Scientist: The target is a bacterial DUF5615 domain-containing protein: MRILLDECIDRRFAKDIEGHEVLTVPQAGWAGIKNGELLSRAQLQFDTFVTMDRNLAFQQNIRQFTIAVIVLHAATNRLKDLRPLLPKLQLLLSTAPKGQVSSVGLD

The starting antibody Fv, numbered sequentially along its heavy (HC) and light (LC) chains, is: VH: QVQLQESGPGLVKPSQTLSLTCSFSGFSLSTGGNGVGWIRQPSGKGLEWLAHISSNDFKSYNPSLKSRLTISKDTSKNQVSLKITSVTAADTAVYFCAHSTRASRVYAYWGQGTLVTVSS VL: DIQMTQSTSSLSASVGDRVTITCRASQSVYKRLNWYQQKPGKAVKLLIYYTSPLASGVPSRFSGSGSGTDYTLTISSLQQEDFATYFCQQGDKGTVTFGQGTKLEIK

Modelled complex:
């Protein structure tokens, strides 16, 4: 899978996601591009967009895009708060459907 | 400016291992999203994708050839290598390497190719 | 695996003709469909990526279109330098397949 991590996510988290090609928004050359424009670009090159923006689905019609969106629910964007989500994230990356939003958090 | 150049043995005997090297400049495999693919073309035939390696060492292979292929990189030397085991006459082809960016499979820059002949 | 079919293996045309080359995927490739030009003795050249954008330096007489499984490359007014073999290529799932090629010959 080709995974794009939103700009706010610690780039070291990209290295923790094994078995996939992972790139951050700044590494793609899209720093500062937000919302629908980001998804319009990302859907051509990536299978999954991972973000912490809980409002994305309310701001955008995700169904119009050919990319899966995963929203991480963590206390902060720091690596220590993201790493506990890795097991659930790894499972979801293989099955997350394009044009839909999925959530990952601690239960 | 991106440049890629393939090197290989020219002639390989059947059952041996074919080793190919792609030497490149104008980009680095330490930069996220960069990748190198290998593509071959038998004389008078179409293009056949073989393998791809990305900067994070993610590897993908043509499923029909996967058991015979090994791709690797040396980031410090700006090189990517491909090995093909147990070659036959069907492996006679021109071999190309090509560069992609942003984790894509869009090969914007190609080498000129190197001919490898498998013959007794 | 996604198979790419170029139903026409060879096409004869004259300078000034409008030429259309077709490519069909065995399943949807979500516009992740690229076109390449190959001339004898020259490096393979990217013409069009992701269905329609032109690669750098490609003349505007080249255009691409399509969606789902059906894609086309069009040359609006054929020039002498356009006699070549044209390949479509998909990269949707991280494995790559090419069409078998369409050789464009002078009539």

Colleague: All structures and outcomes here are computed predictions, unverified by measurement.

Scientist: The first round is HC Ser104Gly, where the serine only grazes target Arg2 and Gln45. What is the predicted consequence for binding?

Colleague: Essentially unaltered binding, so the parent sequence stays. Glycine grazes the same residues, suggesting the serine side chain contributes little. Elsewhere, contacts with target Arg2 grow while some packing on target Gly19 and Glu21 goes.

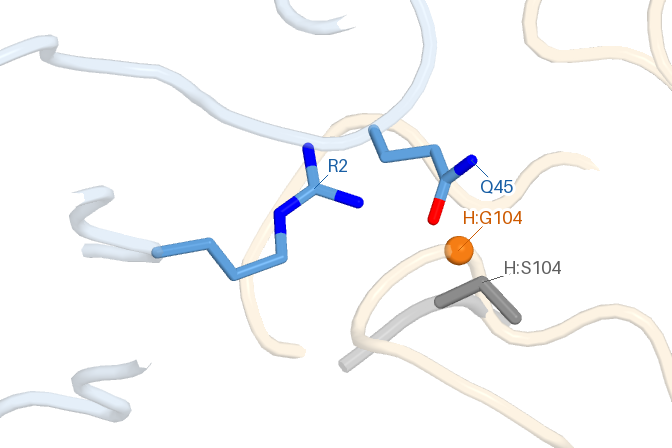
HC Ser104Gly near target Arg2 and Gln45, with the old side chain gray, the new orange and target residues blue. Only one of the repeated predictions is pictured each time, with dashes for its possible hydrogen bonds; the text goes by what most predictions agree on, which may be fewer bonds.

Scientist: LC Arg32 forms a salt bridge with target Asp47 and hydrogen-bonds to the backbone of target Gln43, Leu44 and Phe46. Does LC Arg32Trp bind more tightly in the model?

Colleague: No, far less tightly, so arginine stays. The variant cannot be placed reliably. Tryptophan probably cannot replace a positive group that donates several hydrogen bonds at once.

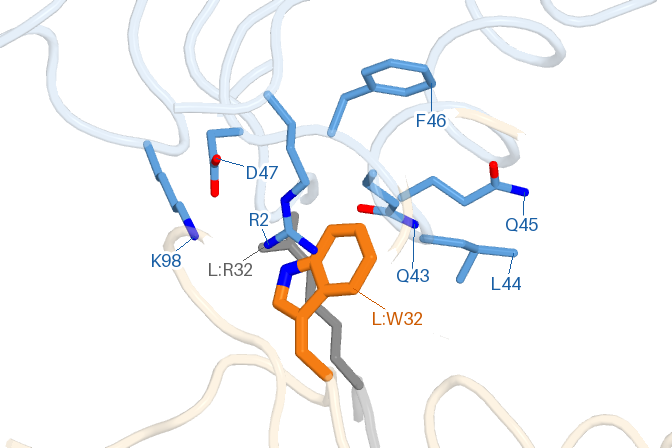
LC Arg32Trp with target Gln43, Leu44, Phe46 and Asp47.

Scientist: HC Gly32 brushes target Leu23 and Gln27. Is HC Gly32Pro predicted to strengthen or weaken binding?

Colleague: To strengthen it, and it enters the parent sequence. Proline rests against Gln27 in a target helix, and HC Ala103 gains packing on target Leu23. The ring may both add contact surface and stiffen CDR-H1.

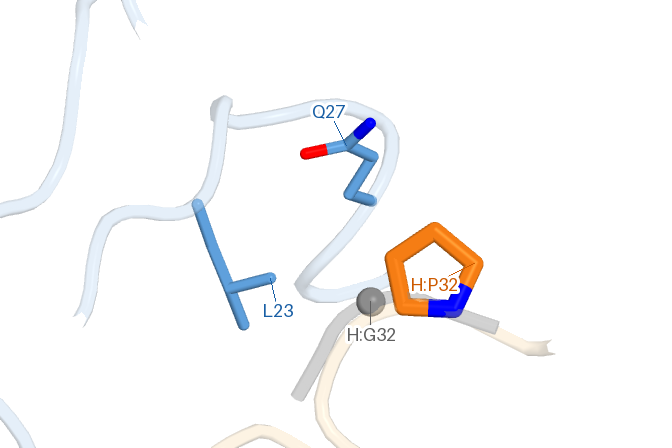
HC Gly32Pro with target Leu23 and Gln27.

Scientist: Next come HC Ser54Arg and LC Tyr50Asn. The serine packs against and hydrogen-bonds to target Glu21; the tyrosine does likewise with target Gln45 and also touches target Leu44. Is the computed effect on affinity enhancing, neutral or detrimental?

Colleague: Strongly detrimental, and neither is kept. No dependable pose emerges. Arginine might crowd the serine's site, but the two effects cannot be separated.

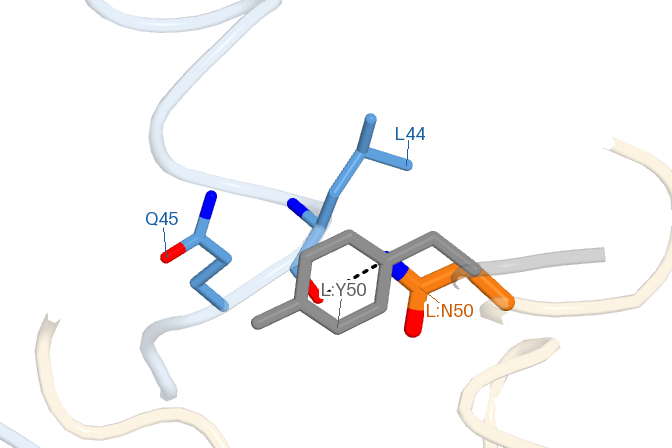
LC Tyr50Asn with target Leu44 and Gln45.

Scientist: LC Tyr50Pro alone changes that same CDR-L2 contact with target Leu44 and Gln45. True or false: predicted binding weakens.

Colleague: False; it barely shifts, and the parent sequence stands. Proline keeps the contact with target Leu44 and loses Gln45, so the aromatic ring seems dispensable. Target Arg2 meanwhile trades a hydrogen bond with LC Gly91 for a salt bridge with LC Asp92.

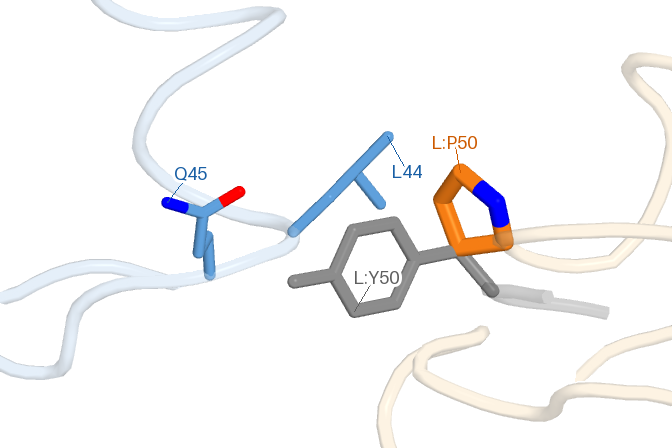
LC Tyr50Pro with target Leu44 and Gln45.

Scientist: HC Pro32Gly removes the ring touching target Gln27, while HC Arg105Tyr replaces the salt-bridge partner of target Glu21. Is the pair expected to increase affinity?

Colleague: No; a large decrease is expected, and both are dropped. The pose is uncertain. Undoing the proline presumably costs something, and neutral tyrosine cannot pair charges with glutamate.

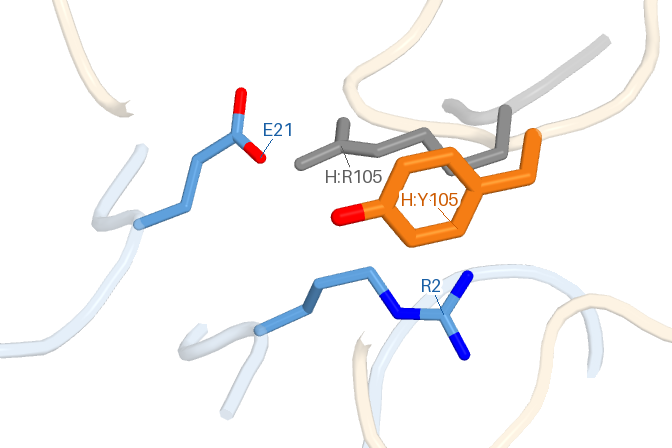
HC Arg105Tyr with target Arg2 and Glu21.

Scientist: Take HC Val106Tyr with LC Tyr50Gln. The valine has no persistent target contact, while the old tyrosine meets target Leu44 and Gln45. How would you summarise the prediction?

Colleague: Enhanced binding; both join the parent sequence. Glutamine still touches target Leu44, and its amide suits the retained hydrogen bond to target Gln45. HC Ala103 gains packing on target Phe46. HC Tyr106 makes no steady contact but could act indirectly, so neither substitution gets sole credit.

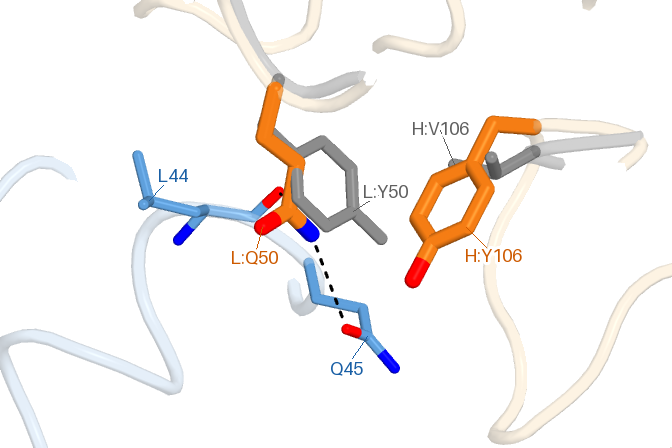
LC Tyr50Gln and HC Val106Tyr with target Leu44 and Gln45.

Scientist: HC Gly33 skims target Glu21 and Leu23, and HC Arg105 pairs with that glutamate. Does HC Gly33Thr plus HC Arg105Gly give tighter modelled binding?

Colleague: No, much weaker, so neither stays. Threonine reaches target Gln27, but target Glu21 loses its salt bridge and its packing with HC Ser54. Both rounds removing HC Arg105 fare badly, which suggests its charge matters, though neither isolates it.

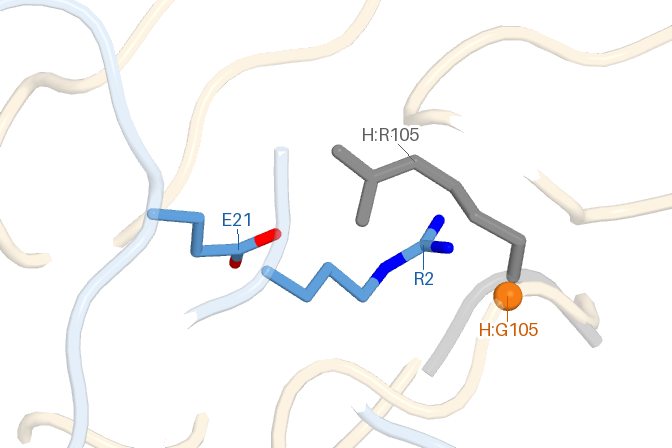
HC Arg105Gly with target Arg2 and Glu21.

Scientist: HC Pro32 leans on target Gln27. Should HC Pro32Lys strengthen or weaken binding?

Colleague: It is predicted to weaken it, so proline remains. Lysine also packs against target Gln27, so contacts don't explain the drop. With glycine and lysine both trailing proline, loop rigidity is a plausible reason.

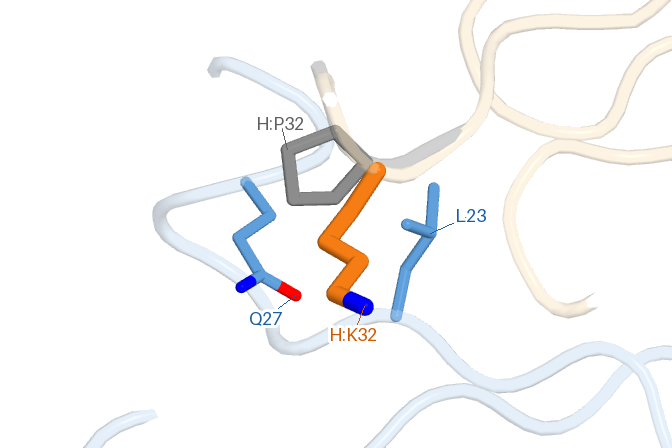
HC Pro32Lys with target Leu23 and Gln27.

Scientist: In CDR-L3, the backbone of LC Gly91 hydrogen-bonds to target Arg2. How would you classify the effect of LC Gly91Asp on predicted affinity?

Colleague: Enhancing, and it is carried forward. Aspartate keeps that bond and adds a salt bridge to the same arginine, the likely source of the gain. The HC Ala103 backbone also bonds to target Arg2, although HC Arg105 now brings a like charge nearby and LC Tyr30 loses contact with target Lys98.

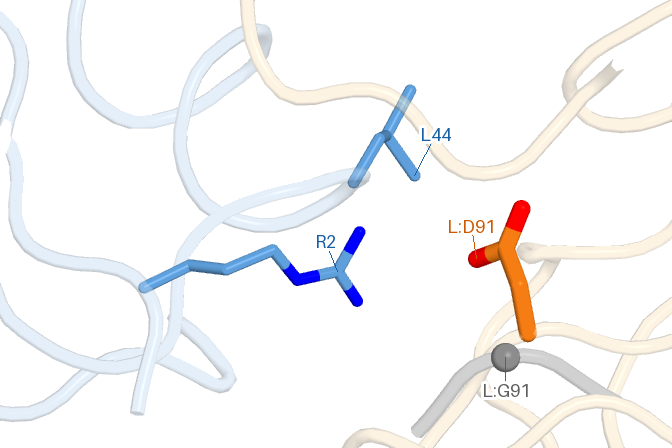
LC Gly91Asp with target Arg2 and Leu44.

Scientist: LC Pro53 has no lasting contact with the target. True or false: LC Pro53Tyr makes a weaker binder in the model.

Colleague: False; predicted binding hardly moves, and the parent sequence is unchanged. Tyrosine just brushes target Leu44, probably too lightly to matter.

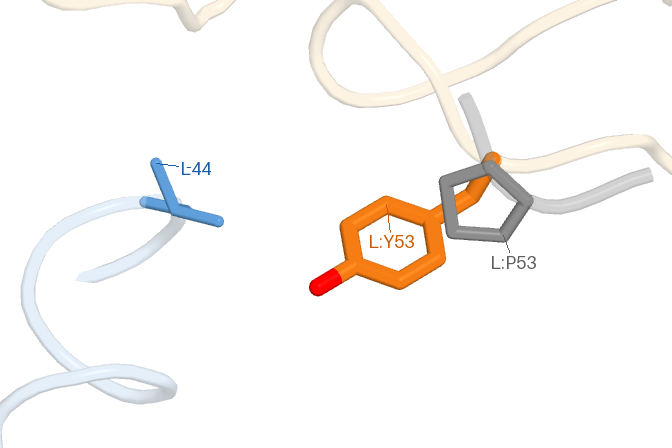
LC Pro53Tyr with target Leu44.

Scientist: Now HC Ala103Tyr accompanies LC Arg32Trp. The alanine sits against target Glu21 and Phe46; the arginine holds target Asp47 and nearby backbone. Is higher affinity expected?

Colleague: No; a steep decrease is expected, and both are discarded. Tyrosine packs against target Leu23, Gln45 and Phe46, and tryptophan against target Arg2, Leu44 and Gln45. But the arginine's salt bridge and hydrogen bonds vanish, and HC Pro32, Ser54 and Asn56 lose contacts. Aromatic bulk apparently cannot compensate.

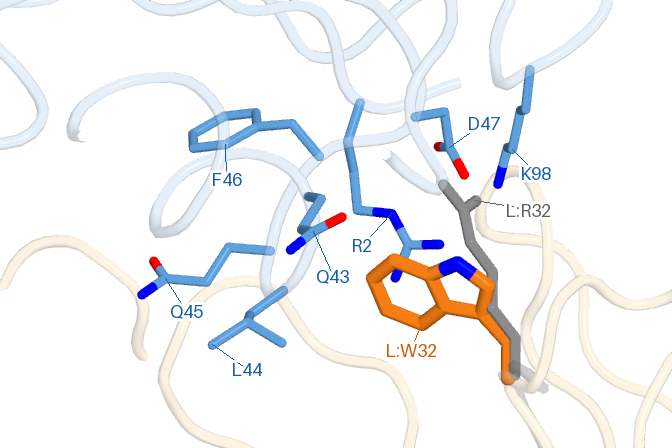
LC Arg32Trp near target Arg2, Leu44, Gln45 and Asp47, with the old binder laid onto the new pose.

Scientist: HC Ser54Gln and LC Arg32Phe replace the partners of target Glu21 and Asp47, respectively. What is the computed consequence?

Colleague: Greatly reduced binding, so neither is adopted. There is no trustworthy pose to inspect. The result fits the other aromatic replacements of LC Arg32, leaving the glutamine's own effect unknown.

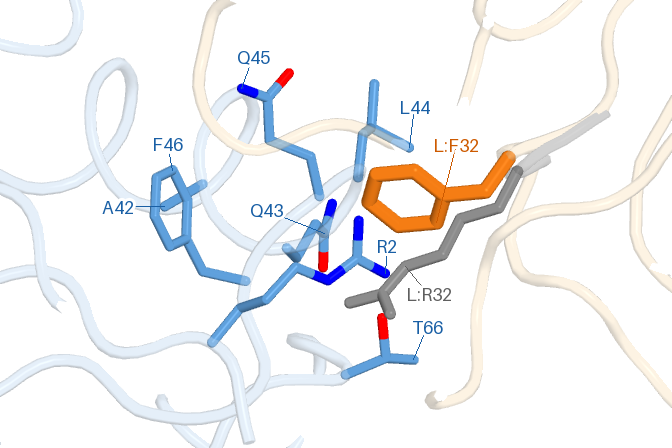
LC Arg32Phe near target Gln43, Leu44 and Phe46, with the variant laid onto the earlier design's pose.

Scientist: HC Arg102 touches target Ala28 and bonds through its backbone to target Gln45, while LC Asp91 pairs with target Arg2. Does HC Arg102Gln with LC Asp91Ser bind more tightly than the parent sequence?

Colleague: No, less tightly by prediction, so both are dropped. Glutamine preserves those contacts and adds a hydrogen bond to the target Ala28 backbone. Serine keeps the backbone bond to target Arg2 but loses the salt bridge, the likelier cause, though this pair cannot prove it.

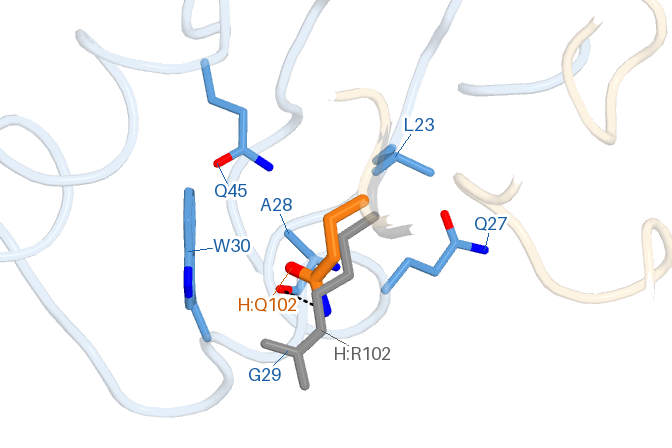
HC Arg102Gln with target Ala28 and Gln45.

Scientist: HC Asn56, in CDR-H2, hydrogen-bonds to the backbone of target His20. Is HC Asn56Tyr predicted to strengthen or weaken binding?

Colleague: To weaken it, so asparagine stays. Tyrosine gives up that bond to lie against target Lys15, and HC Ser54 and Ala103 lose contacts too. A short polar side chain seems better suited to this stretch of backbone.

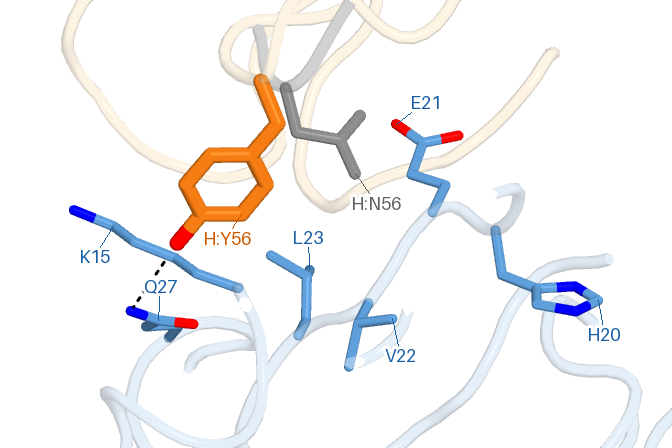
HC Asn56Tyr with target Lys15, His20 and Glu21.

Scientist: Which design ranks best overall?

Colleague: The one carrying HC Gly32Pro, HC Val106Tyr, LC Tyr50Gln and LC Gly91Asp. Its predicted binding is far better than the start's, with a confidently modelled interface: VH: QVQLQESGPGLVKPSQTLSLTCSFSGFSLSTPGNGVGWIRQPSGKGLEWLAHISSNDFKSYNPSLKSRLTISKDTSKNQVSLKITSVTAADTAVYFCAHSTRASRYYAYWGQGTLVTVSS VL: DIQMTQSTSSLSASVGDRVTITCRASQSVYKRLNWYQQKPGKAVKLLIYQTSPLASGVPSRFSGSGSGTDYTLTISSLQQEDFATYFCQQDDKGTVTFGQGTKLEIK

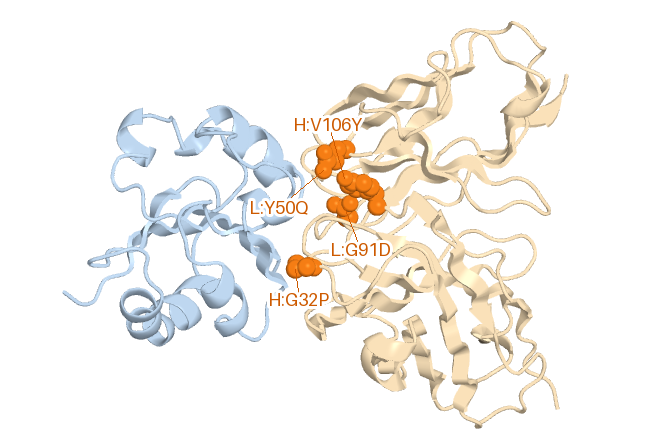
The final complex, with the target pale blue, the binder pale orange and side chains that differ from the start as orange spheres.

Scientist: So what does this target want from a binder?

Colleague: The predictions favor complementary charges: LC Arg32 for target Asp47 and the neighboring backbone, LC Asp91 for target Arg2, and probably HC Arg105 for target Glu21.

Around these, they favor a rigid proline at HC 32 against target Gln27, a compact hydrogen-bonding asparagine at HC 56 and, less certainly, small residues at HC 54 and 103. Glutamine at LC 50 suits target Leu44 and Gln45, at least alongside HC Tyr106. The substitutions tried at HC 104 and LC 53 make little difference.

They argue against removing the salt bridges or trading hydrogen-bonding side chains for aromatic bulk, above all at LC 32.